# Mutating a minibinder against an Algoriphagus HTH protein

The target is an HTH cro/C1-type domain-containing protein from Algoriphagus.

Target sequence: MEKHDERIIKGKISLFLSAKIEADNETKKRLAKEGKAIPTGLNFEFKELAYNSEVRKATISDIIQCKTSAKLSTILKCLKALDMTFPKFAEEFDNISANEALEQYKKLRAKDE

Starting minibinder sequence: SEDEKGFSLEDRALIQIVSDHYGERYGASPRTTREFKRFLAAVFREKGEVSVLNAALAIKLFRASQ

All structures and binding outcomes here are computed predictions, not measurements.

Trial 1. Is S51->M/K60->W an upgrade over the starting design for binding? Prediction: No, it's a large downgrade. The binder's loop residue S51 grazes target residues S69 through L72, while K60, on its third helix, forms a salt bridge with the target's D5. The variant cannot be placed reliably on the target. Losing the charge pair and crowding the loop are both plausible causes, but this trial cannot separate them.

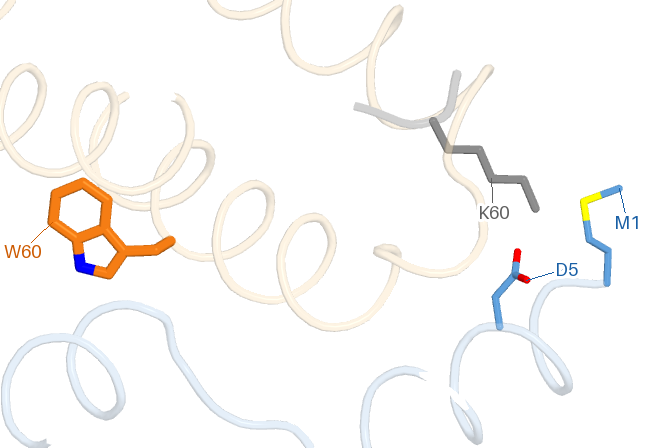
K60->W near target M1 and D5, with the variant laid onto the earlier pose, the old side chain in gray, the new one in orange and target residues in blue. Each close-up shows one of several predicted models, with close polar atoms joined by dashes; some don't hold up in repeat predictions, and the text doesn't count them.

Trial 2. How would I59->V change the binder's engagement with the target? Prediction: It weakens engagement. Neither isoleucine nor the smaller valine keeps a steady hold on the target from this spot on helix 3. The binder's L53 picks up a contact with target S69, but the contacts do not explain the decline.

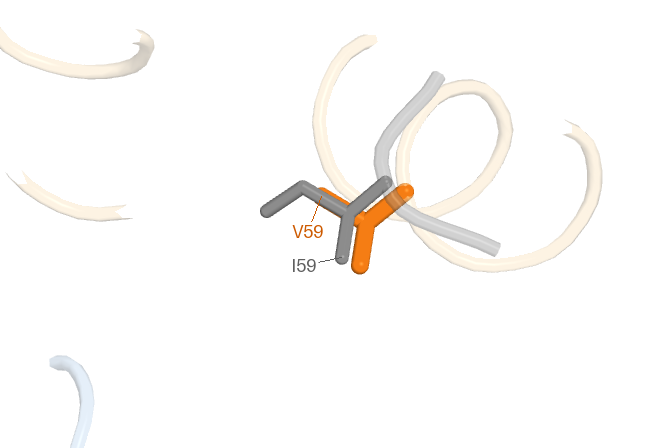
I59->V, with no target residue close enough to be drawn.

Trial 3. If L53->P/I59->V were the only difference from the running best, would binding remain the same? Prediction: No, it would decrease sharply. On helix 3, L53 rests against target E6 and I9; proline keeps only I9, and position 59 stays out of contact. The binder shifts, bringing its A56 to target F93, but its I17 leaves target F86, and target L72 loses both packing from binder F44 and a backbone hydrogen bond with binder V50. Proline's constrained backbone may be responsible, although I59->V is already unfavorable alone.

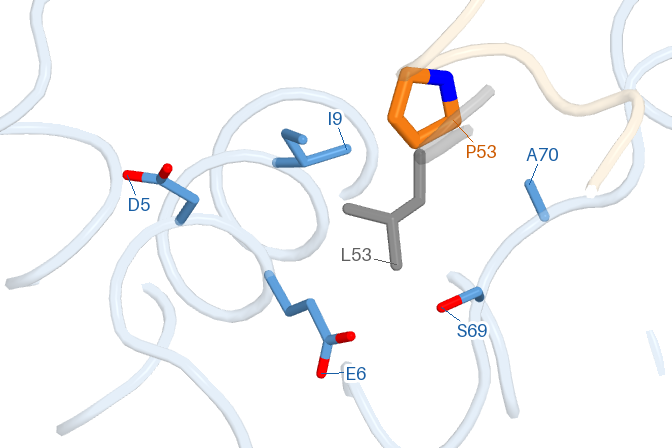
L53->P with target D5, E6, I9, S69 and A70.

Trial 4. What effect does A56->V have on the binder's affinity for the target? Prediction: Affinity increases. Alanine on helix 3 touches target I9, whereas valine reaches both I9 and F93. Its two extra methyl groups probably fill space between these hydrophobic side chains. A56->V is carried forward into the running best.

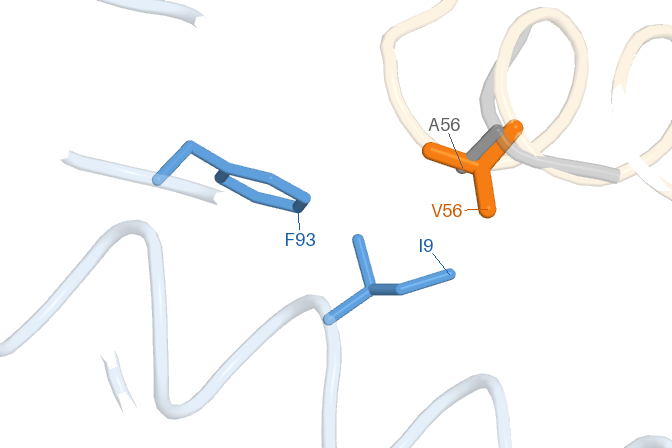
A56->V with target I9 and F93.

Trial 5. Is F44->V an upgrade over the running best for binding? Prediction: No, it's a major downgrade. F44 reaches from helix 2 to target L72, a contact valine does not keep. On helix 1, V18 also loses target L72 and H21 loses target A90. The large ring seems to support the neighboring packing as well as covering the leucine itself.

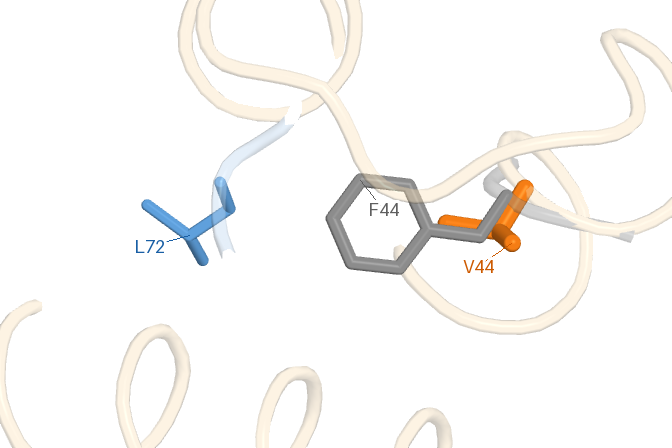
F44->V with target L72.

Trial 6. How would E49->Y change the binder's engagement with the target? Prediction: It greatly weakens engagement. The binder's loop residue E49 only brushes target S69 and K71, yet with tyrosine the complex has no dependable arrangement. Glutamate may offer a loose attraction to the lysine, or the ring may fit poorly, but such light contacts do not account for so large an effect.

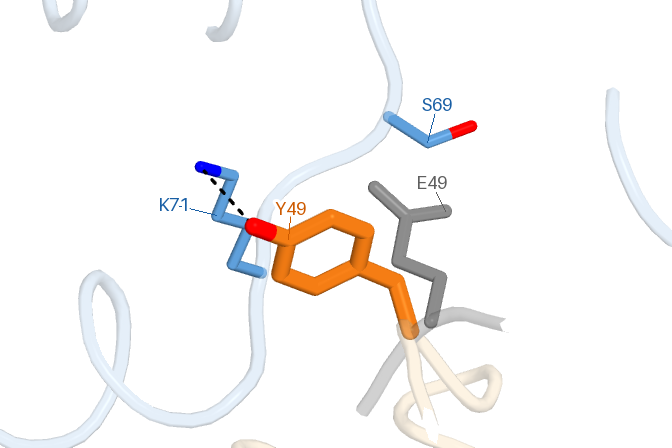
E49->Y with target S69 and K71.

Trial 7. If S51->Q/K60->Y were the only difference from the running best, would binding remain the same? Prediction: No, it would decrease. The binder sits differently on the target. Its loop residue Q51 gives up serine's light touch on target S69 through L72, and Y60 trades the salt bridge with target D5 for packing against F86 and A90. The new aromatic contacts apparently fall short of what is lost, though neither mutation can be blamed alone.

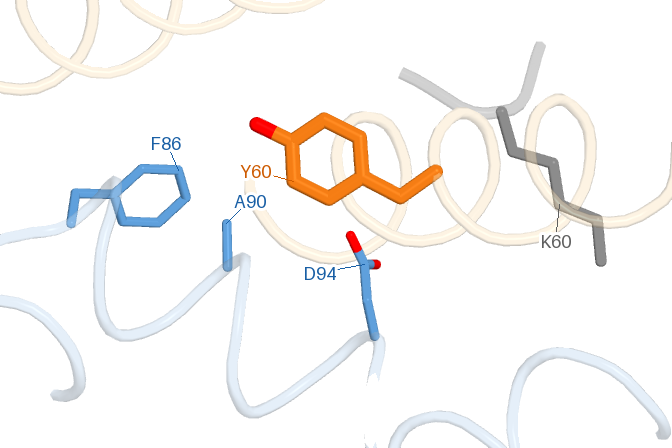
K60->Y with target F86, A90 and D94, the old binder laid onto the new pose.

Trial 8. What does H21->L/E49->D do to affinity for the target? Prediction: Affinity decreases steeply. H21 on helix 1 lies against target F86 and A90, and the loop's E49 skims target S69 and K71. Leucine removes a flat, polar ring, while aspartate keeps the charge on a shorter arm. The variant's placement is too uncertain to show which matters.

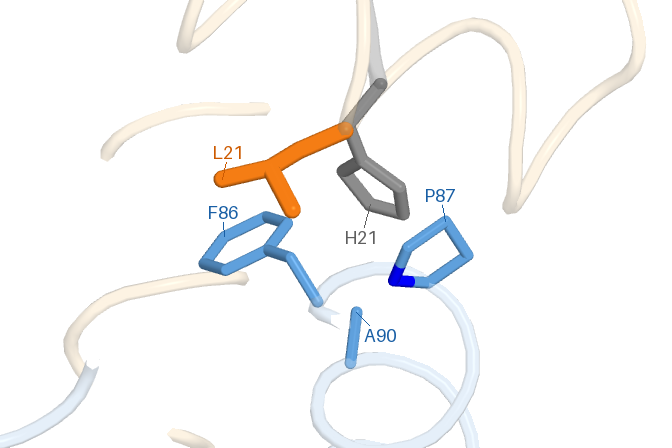
H21->L with target F86, P87 and A90, the variant laid onto the earlier pose.

Trial 9. Is E49->H/V50->M an upgrade over the running best for binding? Prediction: No, it's a downgrade. In the binder's loop, H49 settles against target K71, which glutamate only grazes. M50 keeps valine's backbone hydrogen bond to target L72 but loses the packing there, as does binder L14. Poorer coverage of that leucine may outweigh the new contact.

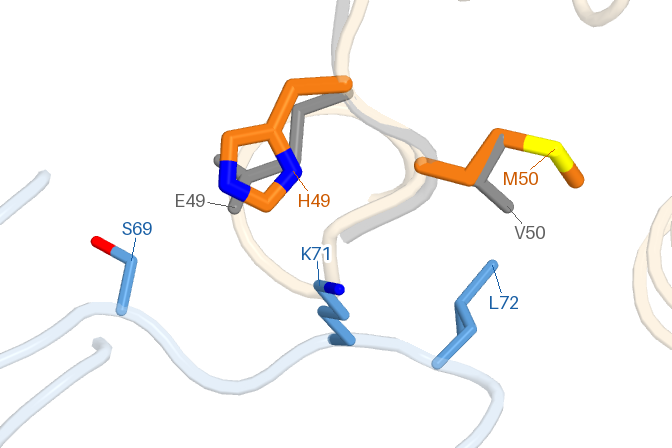
E49->H/V50->M with target S69, K71 and L72.

Trial 10. How would K60->M change the binder's engagement with the target? Prediction: It weakens engagement considerably. Methionine is long like lysine but uncharged, so the salt bridge to target D5 dwindles to a faint touch. Binder L53 and L57 gain contacts with target M1 without making up the difference. Since this mutation comes alone, it suggests that the positive charge matters.

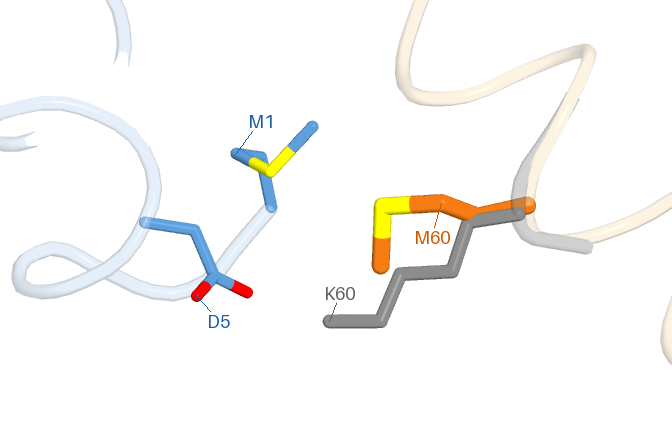
K60->M with target M1 and D5.

Trial 11. If E10->D were the only difference from the running best, would binding remain the same? Prediction: No, it would decrease. E10 on helix 1 just reaches target S73 and K77, while aspartate, one carbon shorter, makes no lasting contact. The charge is unchanged, so reach is the likely issue.

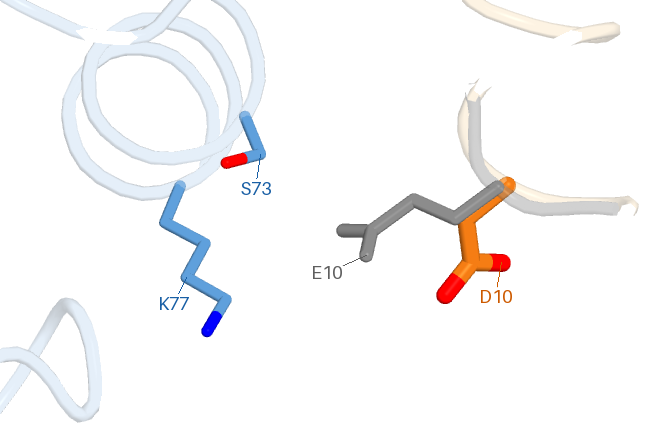
E10->D with target S73 and K77.

Trial 12. How does E10->K affect affinity for the target? Prediction: Affinity decreases greatly. Where glutamate offers a negative charge near target K77, lysine places a positive one. Repulsion probably outweighs a new contact between binder V52 and target L72. Together with the aspartate result, this suggests that position 10 needs both negative charge and length.

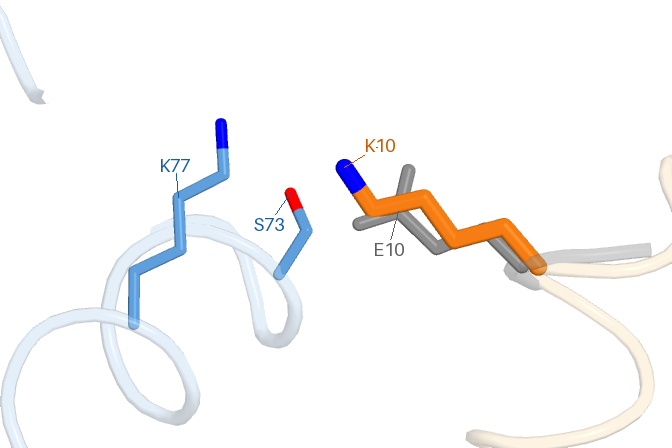
E10->K with target S73 and K77.

Trial 13. Is F44->M/S51->V an upgrade over the running best for binding? Prediction: No, it's a severe downgrade. The helix 2 ring that meets target L72 becomes a flexible chain, and the loop serine beside target S69 through L72 becomes branched and nonpolar. No trustworthy pose emerges. The result agrees with trial 5 on the value of F44, but S51->V could also contribute.

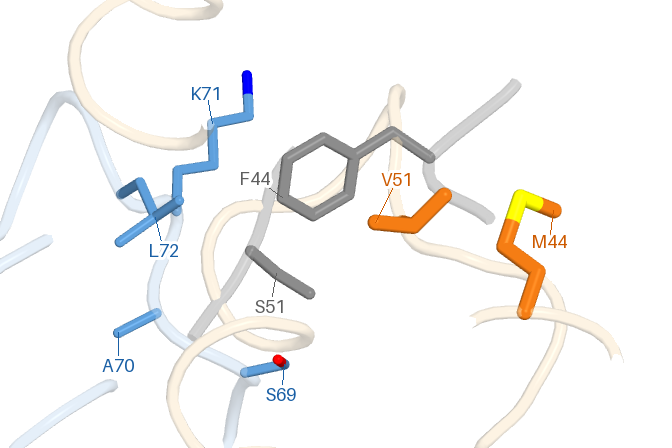
F44->M/S51->V with target S69, A70, K71 and L72, the variant laid onto the earlier pose.

Trial 14. How would R25->Y/L53->A change the binder's engagement with the target? Prediction: It strengthens engagement. On helix 1, position 25 gives up a salt bridge with target D94, and the tyrosine lies against P87, K88 and E91, hydrogen bonding to E91. On helix 3, A53 keeps target I9 but releases E6. As the binder shifts, its I17 moves from target F86 to L76, its V18 moves from target L72 to L76 and F86, and its H21 leaves target A90. Tyrosine's ring and hydroxyl plausibly suit this partly polar patch, and alanine may allow the shift, but the credit belongs to the pair. Both mutations join A56->V in the running best.

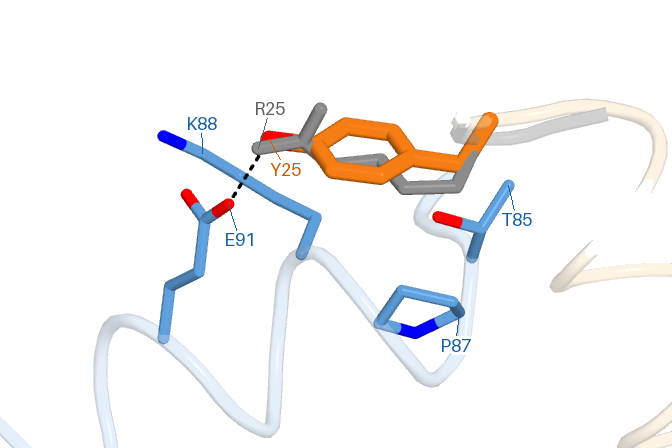
R25->Y with target T85, P87, K88 and E91, the old binder laid onto the new pose.

Trial 15. If L14->M were the only difference from the running best, would binding remain the same? Prediction: Yes, it would stay about the same. From helix 1, either side chain covers target L72, S73 and L76, although binder H21 loses its packing against target F86 in the variant. A similarly sized hydrophobic residue seems acceptable here. The running best keeps L14.

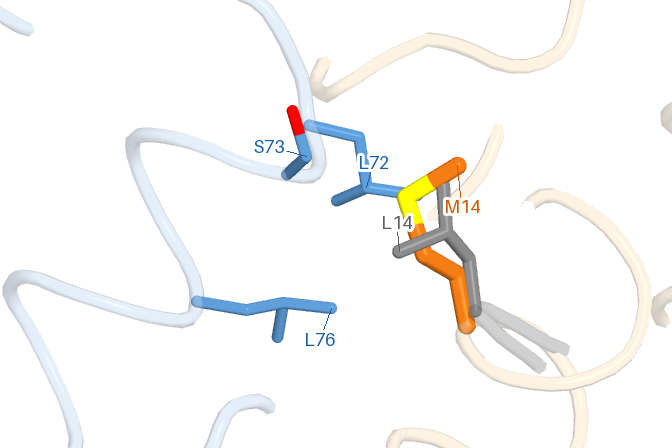
L14->M with target L72, S73 and L76.

Trial 16. What effect does Y25->H have on affinity for the target? Prediction: There is no discernible effect. Histidine retains target P87 and K88 and swaps tyrosine's packing and hydrogen bond at E91 for the same at T85. Binder V56 also gains target F89. Either polar ring appears to serve, and Y25 stays.

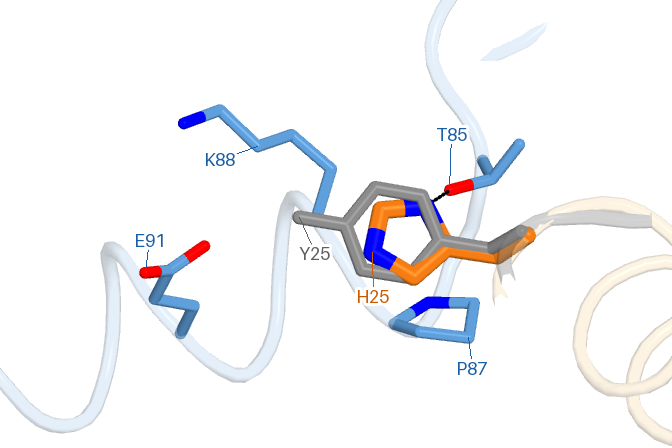
Y25->H with target T85, P87, K88 and E91.

Trial 17. Is V56->F an upgrade over the running best for binding? Prediction: No, it's a large downgrade. In the running best, V56 nestles against target F86, A90 and F93; phenylalanine meets F89, A90 and F93, and the binder shifts. Its I17 and V18 lose target L76, and its H21 loses target T85. In exchange, I17 reaches target F86, H21 reaches target A90, and binder V50 makes a backbone hydrogen bond with target L72. The ring is probably too bulky for a space that valine fills well.

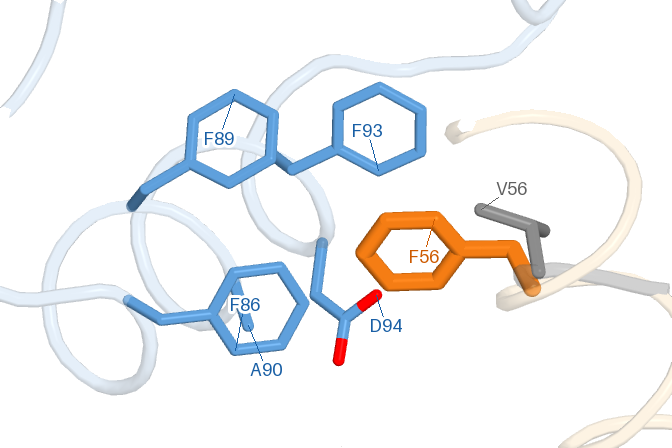
V56->F with target F86, F89, A90, F93 and D94, the old binder laid onto the new pose.

The best design overall carries R25->Y/L53->A/A56->V. It is predicted to bind far better than the starting design, and its interface is modelled with confidence.

Final sequence: SEDEKGFSLEDRALIQIVSDHYGEYYGASPRTTREFKRFLAAVFREKGEVSVANAVLAIKLFRASQ

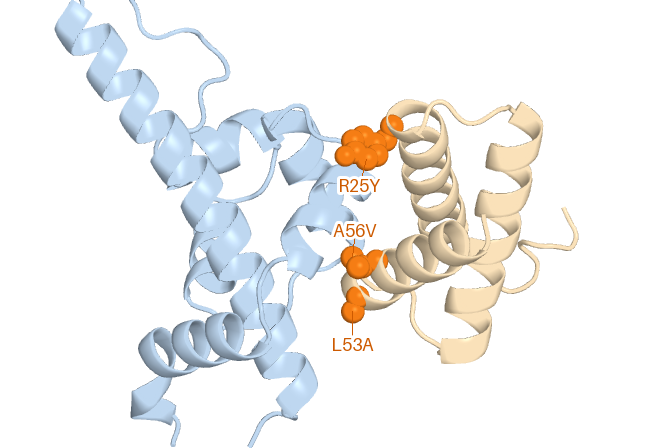
The whole final complex, with the target in pale blue, the binder in pale orange and the side chains that differ from the start as orange spheres.

The predictions favor a binder that covers the target's hydrophobic surface with carefully sized side chains. On helix 1, L14, I17 and V18 gather around target L76, with methionine tolerated at 14. On helix 3, V52 meets target I13, L72, I75 and F89, A53 touches target I9, and A55, V56 and I59 surround target F86. Valine at 56 fares better than either alanine or phenylalanine.

Around that core, they favor polar rings and complementary charges. Binder H21 lies along target T85 to P87 and hydrogen bonds to the F86 backbone, while tyrosine or histidine at binder position 25 covers target P87 and K88 and adds a hydrogen bond. The binder does best keeping E10 and K60, whose salt bridge partner is target D5 at the start and D94 in the final design.

The changes to avoid, by these predictions, are shortening the acid or reversing its charge at binder position 10, neutralizing K60, trimming F44 or I59 to valine, and putting tyrosine at 49 or phenylalanine at 56. Proline at 53 and the other mutations in the binder's loop from 49 to 51 also look unpromising, although they appear only in pairs.